# A nanobody against the helix and strands of an SCP2 domain

The starting design was a 120-residue nanobody that sat against a helix of its target, an SCP2 domain-containing protein from a Candidatus Helarchaeota archaeon, with CDR3 reaching toward a neighboring strand.

Target sequence: MKTEIEIIGEMLFATYYSKEKEERDKLTEDWNRTFLITIKEQGTLIVSIIDGEISIKVIEEGEEKPEVDFEMEADVETLTKFTVYSSYGIKDWFKRFGNILRRKVKFKPFRKIRDVIRMARIMGV

Starting nanobody: QVQLQESGGGLVQPGGSLRLSCAASGLTFTFGVYSWYRQAPGKERELVATTGTLSGFTQYADSVKGRFTISRDNAKNTVSLQMNSLKPEDTAVYYCNLRVPEYPPSSQYWGQGTQVTVSS

Modelled complex:
Amino acid sequence: MKTEIEIIGEMLFATYYSKEKEERDKLTEDWNRTFLITIKEQGTLIVSIIDGEISIKVIEEGEEKPEVDFEMEADVETLTKFTVYSSYGIKDWFKRFGNILRRKVKFKPFRKIRDVIRMARIMGV
Amino acid sequence: QVQLQESGGGLVQPGGSLRLSCAASGLTFTFGVYSWYRQAPGKERELVATTGTLSGFTQYADSVKGRFTISRDNAKNTVSLQMNSLKPEDTAVYYCNLRVPEYPPSSQYWGQGTQVTVSS
């Protein structure tokens, strides 16, 4: 049986590549980032988006974490909500999810909140 | 080396059904995403359906929702597309695609395609 973190990594990967290339290229225009997603009780994913292509790897417990552009931590339920609401514009997204982001998501450095929101829009449905 | 081979295409009447299969060999990765694409004459290739190798994730193009079902058999390393209620606009070459999350960039693999023709 595969680990839950591998299944979550696959779901993010599949969601992105279920979009047409034109949409993927528009979503990721001028946005190259490598970042960590820590999923409570499940593990940590390293994600790279470079020139509209995404890669995802599970970081094993005890493995040295690389230097990244930003990190976030949330539970599975919170991540699922972000993927459902990724179609909102930035202002509407903040109105609907600002409280959830503040309460349920840890991210660092805090100045990277726009990157976290952009990531949510890129990797959502 | 990863290879994909499609089968199951053919000629069918409107309203009929076909089942496409894609056999994968040479797999050496932990997870990935299968997709079916199609390309009609004079048109760009379009995404039809997507499923993960591990998860129950599925997604369909709006034009095929409710008529097509993607499924997989991990023991045989195959992915299938059940196509019901076929319409003339479903006529196309159907391609199997596998994408894997190698770091970076991701890798993808294509089959050779199988013709589906829906005609009276």

Residues are numbered sequentially along each chain, without an antibody numbering scheme. Every structure and every verdict on binding here came from computation, and none from experiment.

In CDR1, Phe31 and Val33 leaned on target Phe13. In CDR2, Thr53, Leu54 and Ser55 hydrogen-bonded to target Glu10, while Phe57 and Gln59 lay farther along the helix, by target Ser18. From CDR3, Arg99 rested against target Phe13 and Tyr17 and formed a salt bridge with target Glu53.

## The loops around target Phe13

Round 1 tried Q59Y/R99Q, and predicted binding was reduced. Binder Tyr59 still touched target Ser18 but lacked the glutamine's hydrogen bond. Binder Gln99 stayed against target Phe13 and Tyr17 and removed a positive charge from beside target Arg24, but gave up the salt bridge to Glu53. Either lost polar contact could have been responsible.

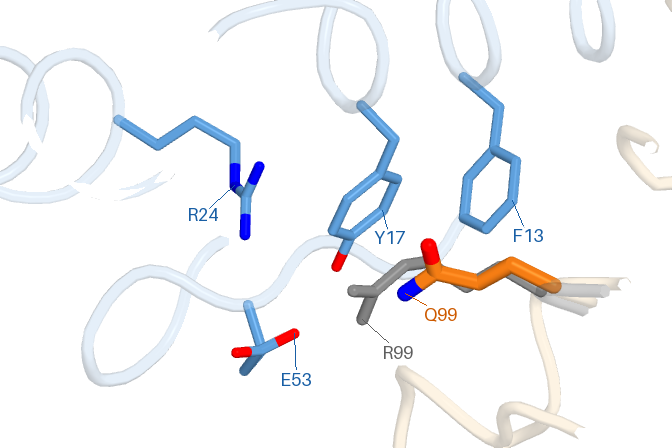
R99Q, with the old side chain in gray, the new one in orange, and target Phe13, Tyr17, Arg24 and Glu53 in blue. In every panel, a dashed line is a polar contact in that particular model; the text goes by what most predictions agree on, which may be fewer bonds.

In round 2, P101S was predicted to strengthen binding. Like the proline, this CDR3 serine lay against target Phe13, and it added a hydrogen bond to the backbone of target Ile56. A small polar residue probably suited a spot where a strand's backbone was within reach. This became the working design.

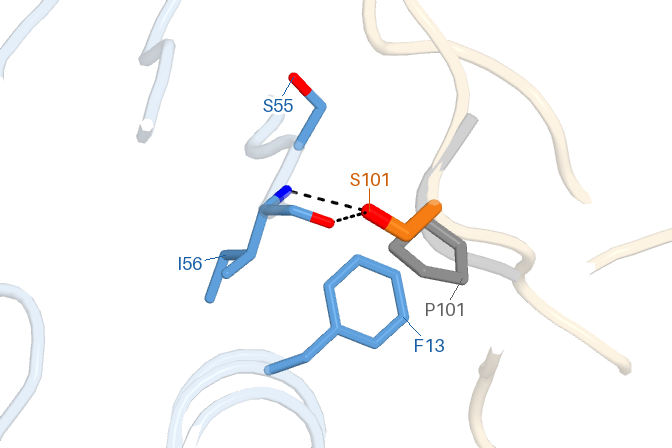
P101S beside target Phe13, Ser55 and Ile56.

The mutation in round 3, F31A, was expected to hurt binding. The CDR1 ring had covered target Gly9, Glu10, Phe13 and Ile56, whereas alanine only grazed Glu10. A glycine leaves room on a helix surface, and a methyl group was probably too small to fill it. Phe31 stayed.

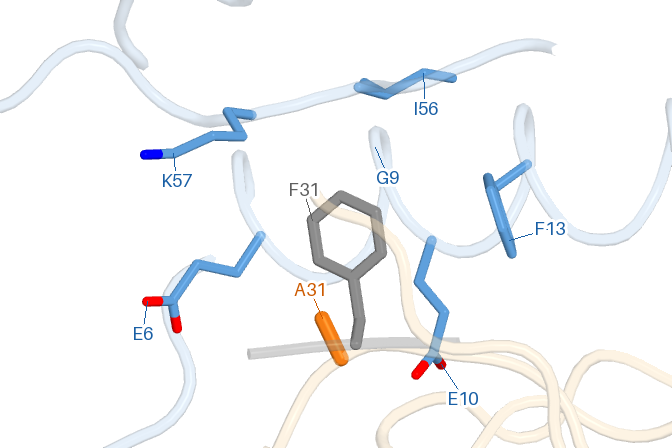
F31A facing target Gly9, Glu10, Phe13 and Ile56.

## CDR1 and CDR2 along the helix

Round 4 introduced L54F/F57S, and predicted binding was greatly reduced. Binder Leu54 had rested on target Lys2, Glu6 and Glu10, and binder Phe57 on target Ala14, Thr15 and Ser18. The variant could not be placed reliably on the target, so there were no new contacts to explain the drop. It was set aside.

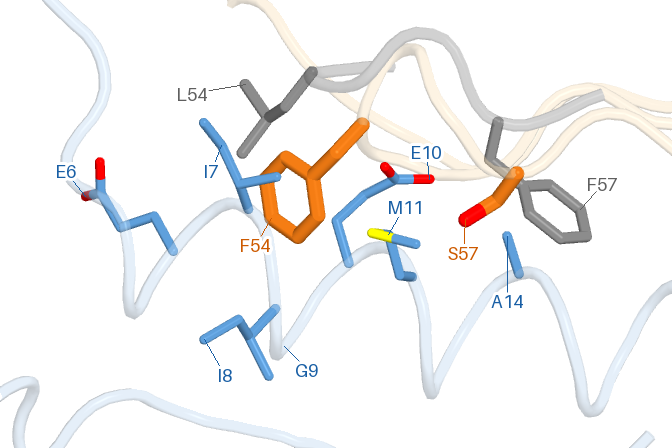
L54F/F57S laid onto the earlier design's pose, near target Glu6, Glu10, Met11 and Ala14.

With F31I/S55Y, round 5 gave a nanobody predicted to bind more tightly. Binder Ile31 kept a hydrophobic side chain on target Gly9, Phe13 and Ile56. Binder Tyr55 lost the serine's side-chain hydrogen bond to target Glu10 but kept the backbone one, spread over target Thr3, Glu6, Ile7 and Glu10, and hydrogen-bonded to Glu6.

Nearby, binder Gly56 and Phe57 gained backbone hydrogen bonds to target Glu10, while binder Leu54 lost some packing. The tyrosine's broader coverage of the helix may have helped, although neither mutation was tested alone. Both entered the working design.

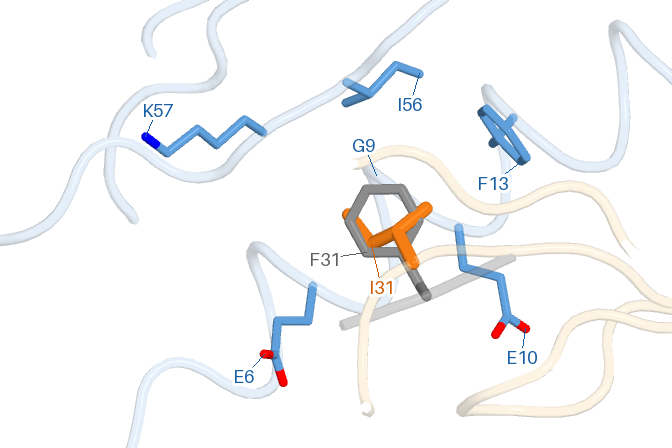
F31I among target Gly9, Glu10, Phe13 and Ile56.

G32E, in round 6, was predicted to weaken binding. The CDR1 glycine had only brushed target Glu10 and Phe13. Glutamate gained a backbone hydrogen bond to Glu10, but binder Tyr55 lost target Glu6, and binder Val33 lost target Tyr17. An added side chain, here an acid beside an acidic helix, may have disturbed the fit. Gly32 was retained.

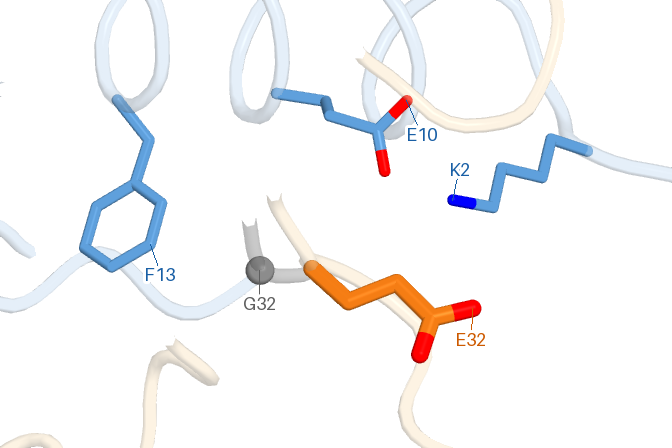
G32E near target Lys2, Glu10 and Phe13.

Round 7 tested I31Q/R99K, which was predicted to bind worse and was dropped. Binder Gln31 traded hydrophobic packing for a hydrogen bond to the backbone of target Glu6. Binder Lys99 remained on target Phe13 and Tyr17, close to the like charge of Arg24, but lacked the bridge to Glu53. Keeping the charge had not preserved arginine's contacts, though either mutation could have caused the decline.

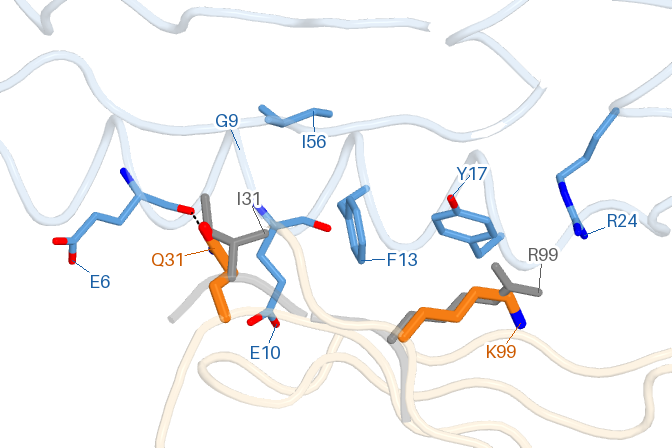
I31Q/R99K with target Glu6, Gly9, Phe13, Tyr17, Arg24 and Ile56.

In round 8, G52N/Y55N sharply reduced predicted binding. Binder Asn52 reached target Ala14, where glycine had hardly touched the target, but binder Asn55 held none of the tyrosine's contacts. Binder Gly56 also lost its backbone bond to target Glu10. Removing the ring, crowding the loop, or both may have loosened CDR2, and neither mutation was kept.

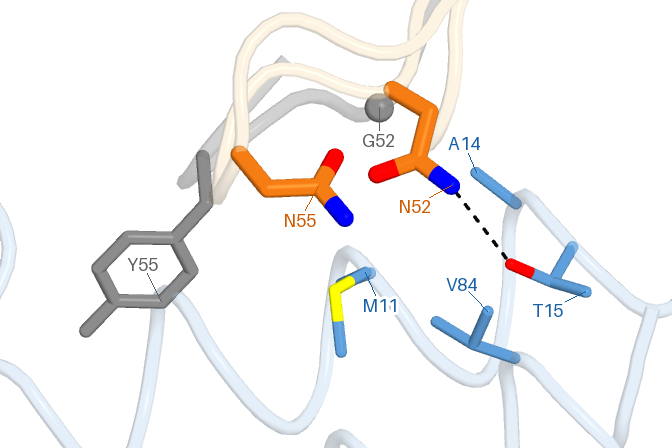
G52N/Y55N, with the old binder laid onto the new pose, near target Met11, Ala14, Thr15 and Val84.

## CDR3, the strands and the flank of CDR2

Round 9 brought Y103F/P105V, and predicted binding was improved. Binder Tyr103 had only skimmed target Ser55, but Phe103 lay across target Thr34, Ile46, Val47, Ser48, Ser55 and Lys57. Both Phe103 and Val105, which replaced a proline with no lasting contact, made backbone hydrogen bonds to target Ser55. Binder Ser101 bonded to that serine too, and binder Pro104 to target Ser48.

Removing a proline may have freed the loop to settle on the strands with its ring against their surface. The pair was carried into the working design together.

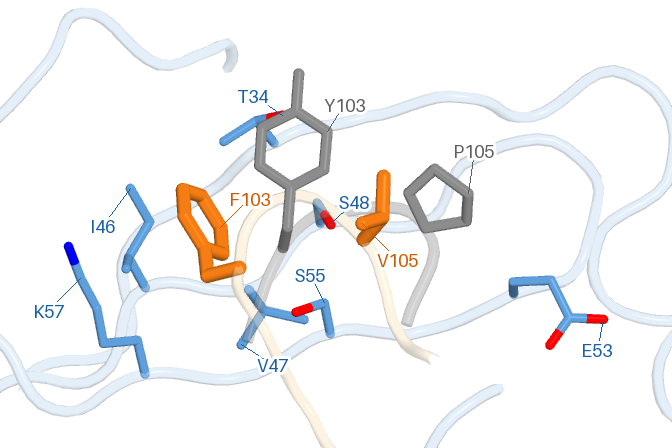
Y103F/P105V with target Thr34, Ile46, Val47, Ser48, Ser55 and Lys57.

After F57H in round 10, predicted binding was essentially unchanged. The CDR2 histidine kept the backbone bond to target Glu10 and the packing on Met11, adding contact with Ala14 and a hydrogen bond to Thr15. These additions brought no clear gain, perhaps because burying a polar ring has its own cost. Phe57 remained.

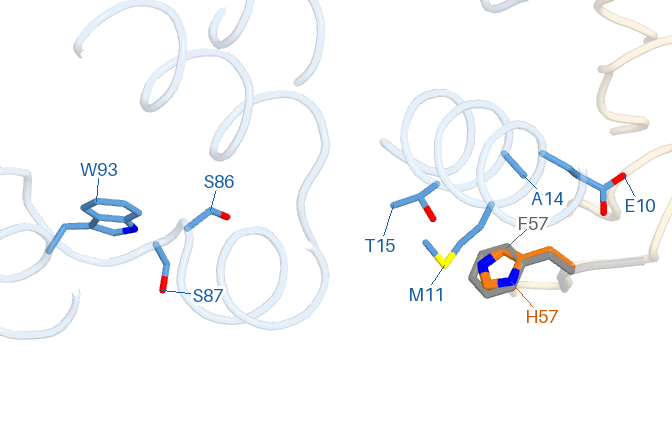
F57H beside target Glu10, Met11, Ala14 and Thr15.

The round 11 variant, G32K/F103V, was predicted to bind far more weakly. Binder Lys32 made as little contact as glycine had. Binder Val103 kept only target Lys57 from the ring's broad footprint, and binder Tyr55 lost its hold on target Glu6. Valine was probably too small to span the strands, though the lysine may have contributed. Both were discarded.

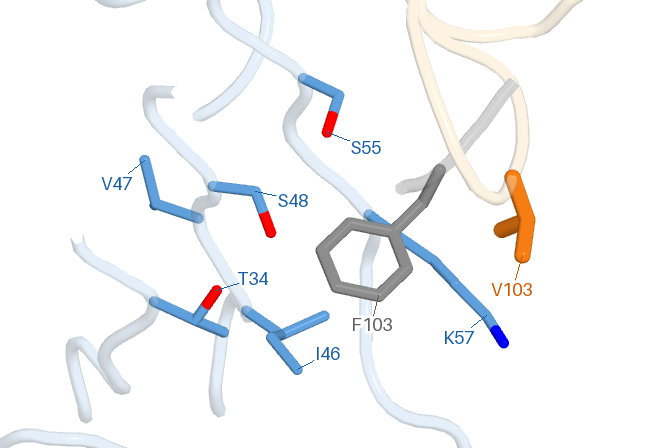
F103V with target Thr34, Ile46, Val47, Ser48, Ser55 and Lys57.

Round 12, F103Y/S106G, left predicted binding about the same, and the working design stood. Binder Gly106 lost the serine's hydrogen bond to the backbone of target Ile54, and several CDR3 bonds to target Ser55 disappeared. Yet binder Tyr103 now lay on target Thr34, Ile46, Ser48, Lys57 and Pro66. This suggested that, with Val105 in the loop, either aromatic ring could serve.

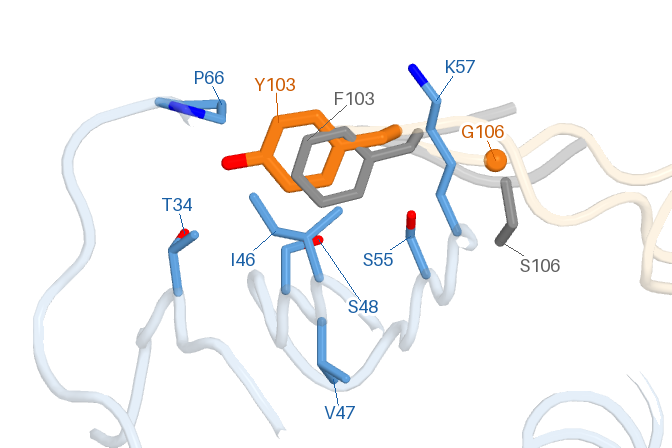
F103Y/S106G with target Thr34, Ile46, Ser48, Ser55, Lys57 and Pro66.

Q59H in round 13 made no appreciable difference to predicted binding. The CDR2 histidine stayed against target Ser18 but lacked the glutamine's hydrogen bonds to Thr15 and Ser18. Those bonds may have mattered little, or new backbone bonds from CDR3 to target Ser55 may have offset them. Gln59 was kept.

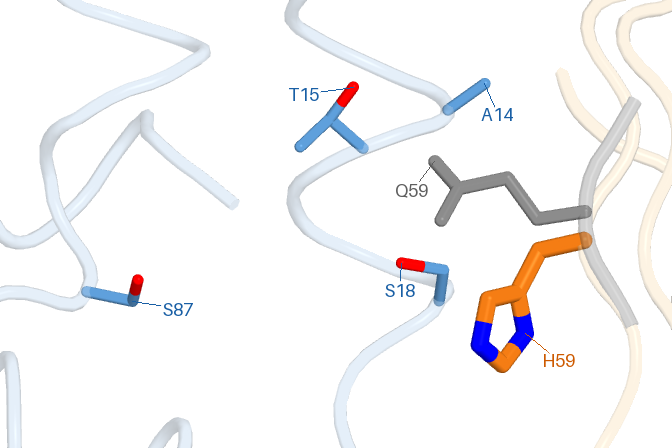
Q59H near target Ala14, Thr15, Ser18 and Ser87.

## CDR2 and CDR3 around target Glu10 and Phe13

Round 14 combined Y55S/R99Y, a pair expected to hurt binding. Binder Ser55 hydrogen-bonded to target Glu10 but left the tyrosine's packing on Glu6, Ile7 and Glu10 unreplaced. Binder Tyr99 kept target Phe13 and Tyr17, and exchanged the Glu53 salt bridge for a hydrogen bond to Arg24. Either loss was a plausible cause, and the pair was rejected.

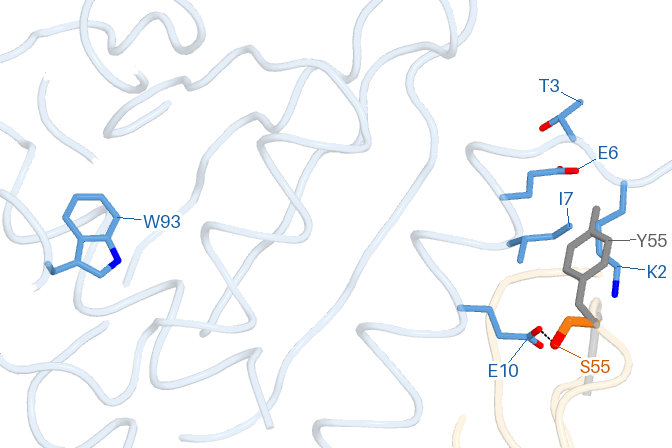
Y55S with target Thr3, Glu6, Ile7 and Glu10.

In round 15, T58G/S101M was predicted to weaken binding. Binder position 58 had no stable contact before or after. Binder Met101 gave up the serine's hydrogen bonds to the strand and covered target Gly9, Phe13 and Ile56, the very residues that binder Ile31 lost. The two side chains may have competed for one patch, though glycine could also have loosened CDR2. Neither mutation advanced.

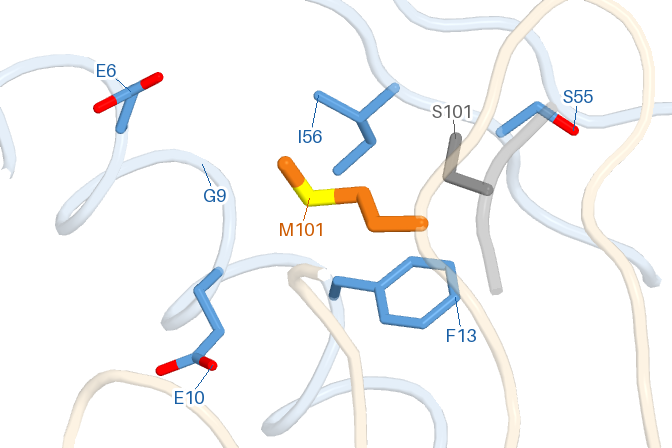
S101M among target Gly9, Phe13, Ser55 and Ile56.

G52D/F57D, in round 16, was predicted to bind much worse and was abandoned. Binder Gly52 had sat at the edge of target Glu10, while binder Phe57 had bonded to that glutamate through its backbone and rested on target Met11. No dependable binding arrangement emerged for the variant, so repulsion between the new acids and Glu10 was only a plausible explanation.

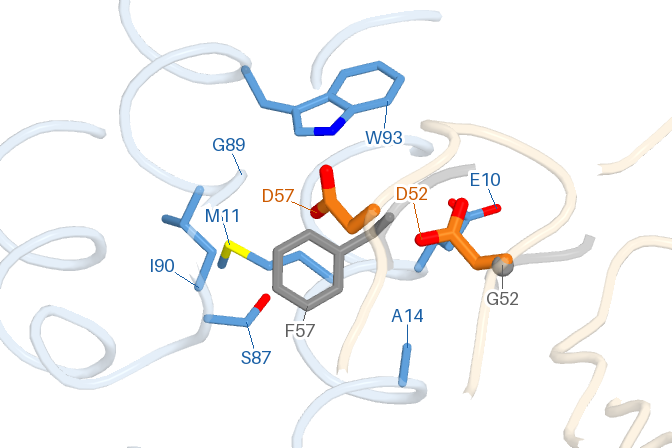
G52D/F57D laid onto the earlier design's pose, near target Glu10, Met11 and Ala14.

Round 17 tried Y55S/E102S, and predicted binding was greatly reduced, with the nanobody's placement left uncertain. Binder Tyr55 had covered target Glu6, Ile7 and Glu10, whereas binder Glu102 had scarcely met target Ser55. Other designs had found a pose with serine at binder position 55, so the contacts did not explain so large a fall. The working design stayed.

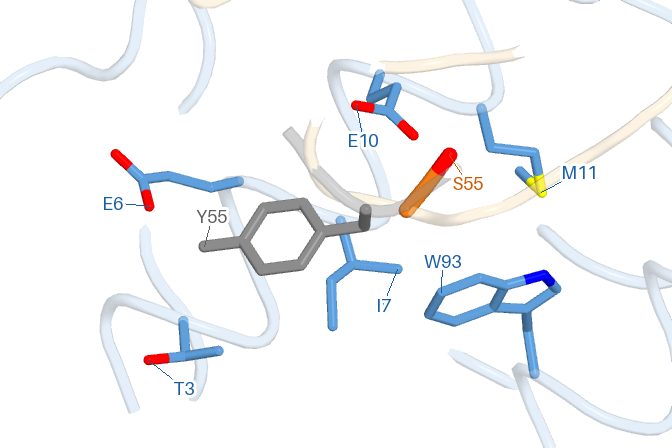
Y55S laid onto the earlier design's pose, near target Thr3, Glu6, Ile7 and Glu10.

With L54F/F57H in round 18, predicted binding was roughly unchanged, and the pair was not adopted. Binder Phe54 kept its backbone bond to target Glu10 and reached target Lys2, while binder His57 lost its bond to Glu10 and only brushed target Met11 and Ala14. This tolerance of Phe54 hinted that F57S had been the larger problem in round 4, although the surrounding sequence had since changed.

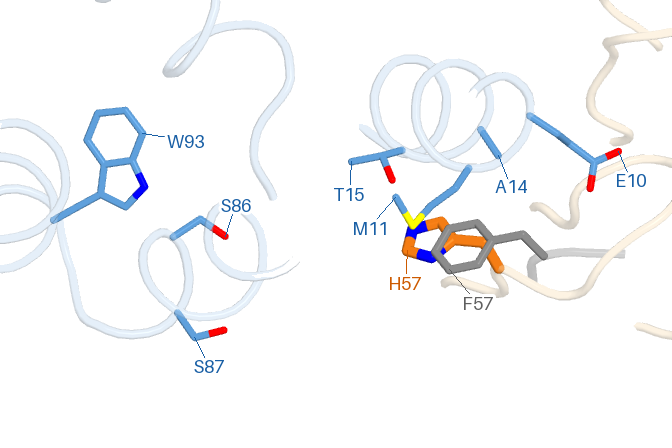
F57H with target Glu10, Met11, Ala14 and Thr15.

## The whole interface

The best design was the one from round 9. It carried F31I/S55Y/P101S/Y103F/P105V, had a confidently modelled interface, and was predicted to bind far better than the start.

Final nanobody: QVQLQESGGGLVQPGGSLRLSCAASGLTFTIGVYSWYRQAPGKERELVATTGTLYGFTQYADSVKGRFTISRDNAKNTVSLQMNSLKPEDTAVYYCNLRVSEFPVSSQYWGQGTQVTVSS

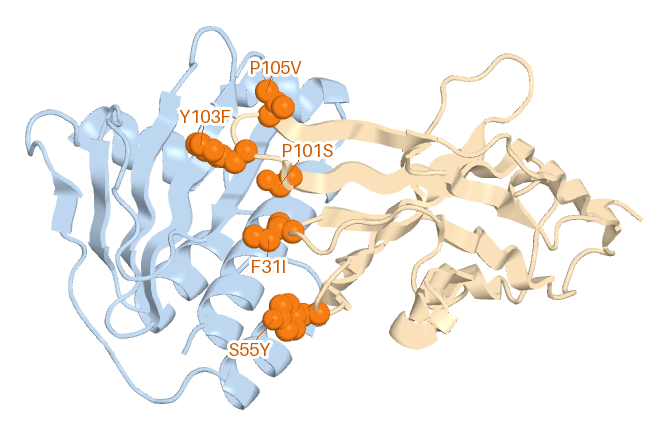
The final complex, with the target in pale blue, the binder in pale orange, and side chains that differ from the start as orange spheres.

Along the helix, the predictions favored a CDR2 backbone wrapped around target Glu10, with binder Tyr55 covering target Glu6 and Ile7 and a ring, phenylalanine or histidine, at binder position 57. Around target Phe13, they favored a sizeable hydrophobic residue at binder position 31, a small hydrogen-bonding serine at 101, and Arg99 bridging to target Glu53. On the strands, they favored an aromatic ring at binder position 103 together with Val105. Binder positions 54, 59 and 106 appeared more forgiving.

The predictions argued against alanine or glutamine at binder position 31, small residues at 55, 57 or 103, methionine at 101, and replacing Arg99. They also disfavored side chains on binder Gly32 or Gly52, and new acids near target Glu10. Most of these preferences came from paired mutations, so the firmest predicted lessons were those tested alone: serine over proline at 101, hydrophobic bulk over alanine at 31, and glycine over glutamate at 32.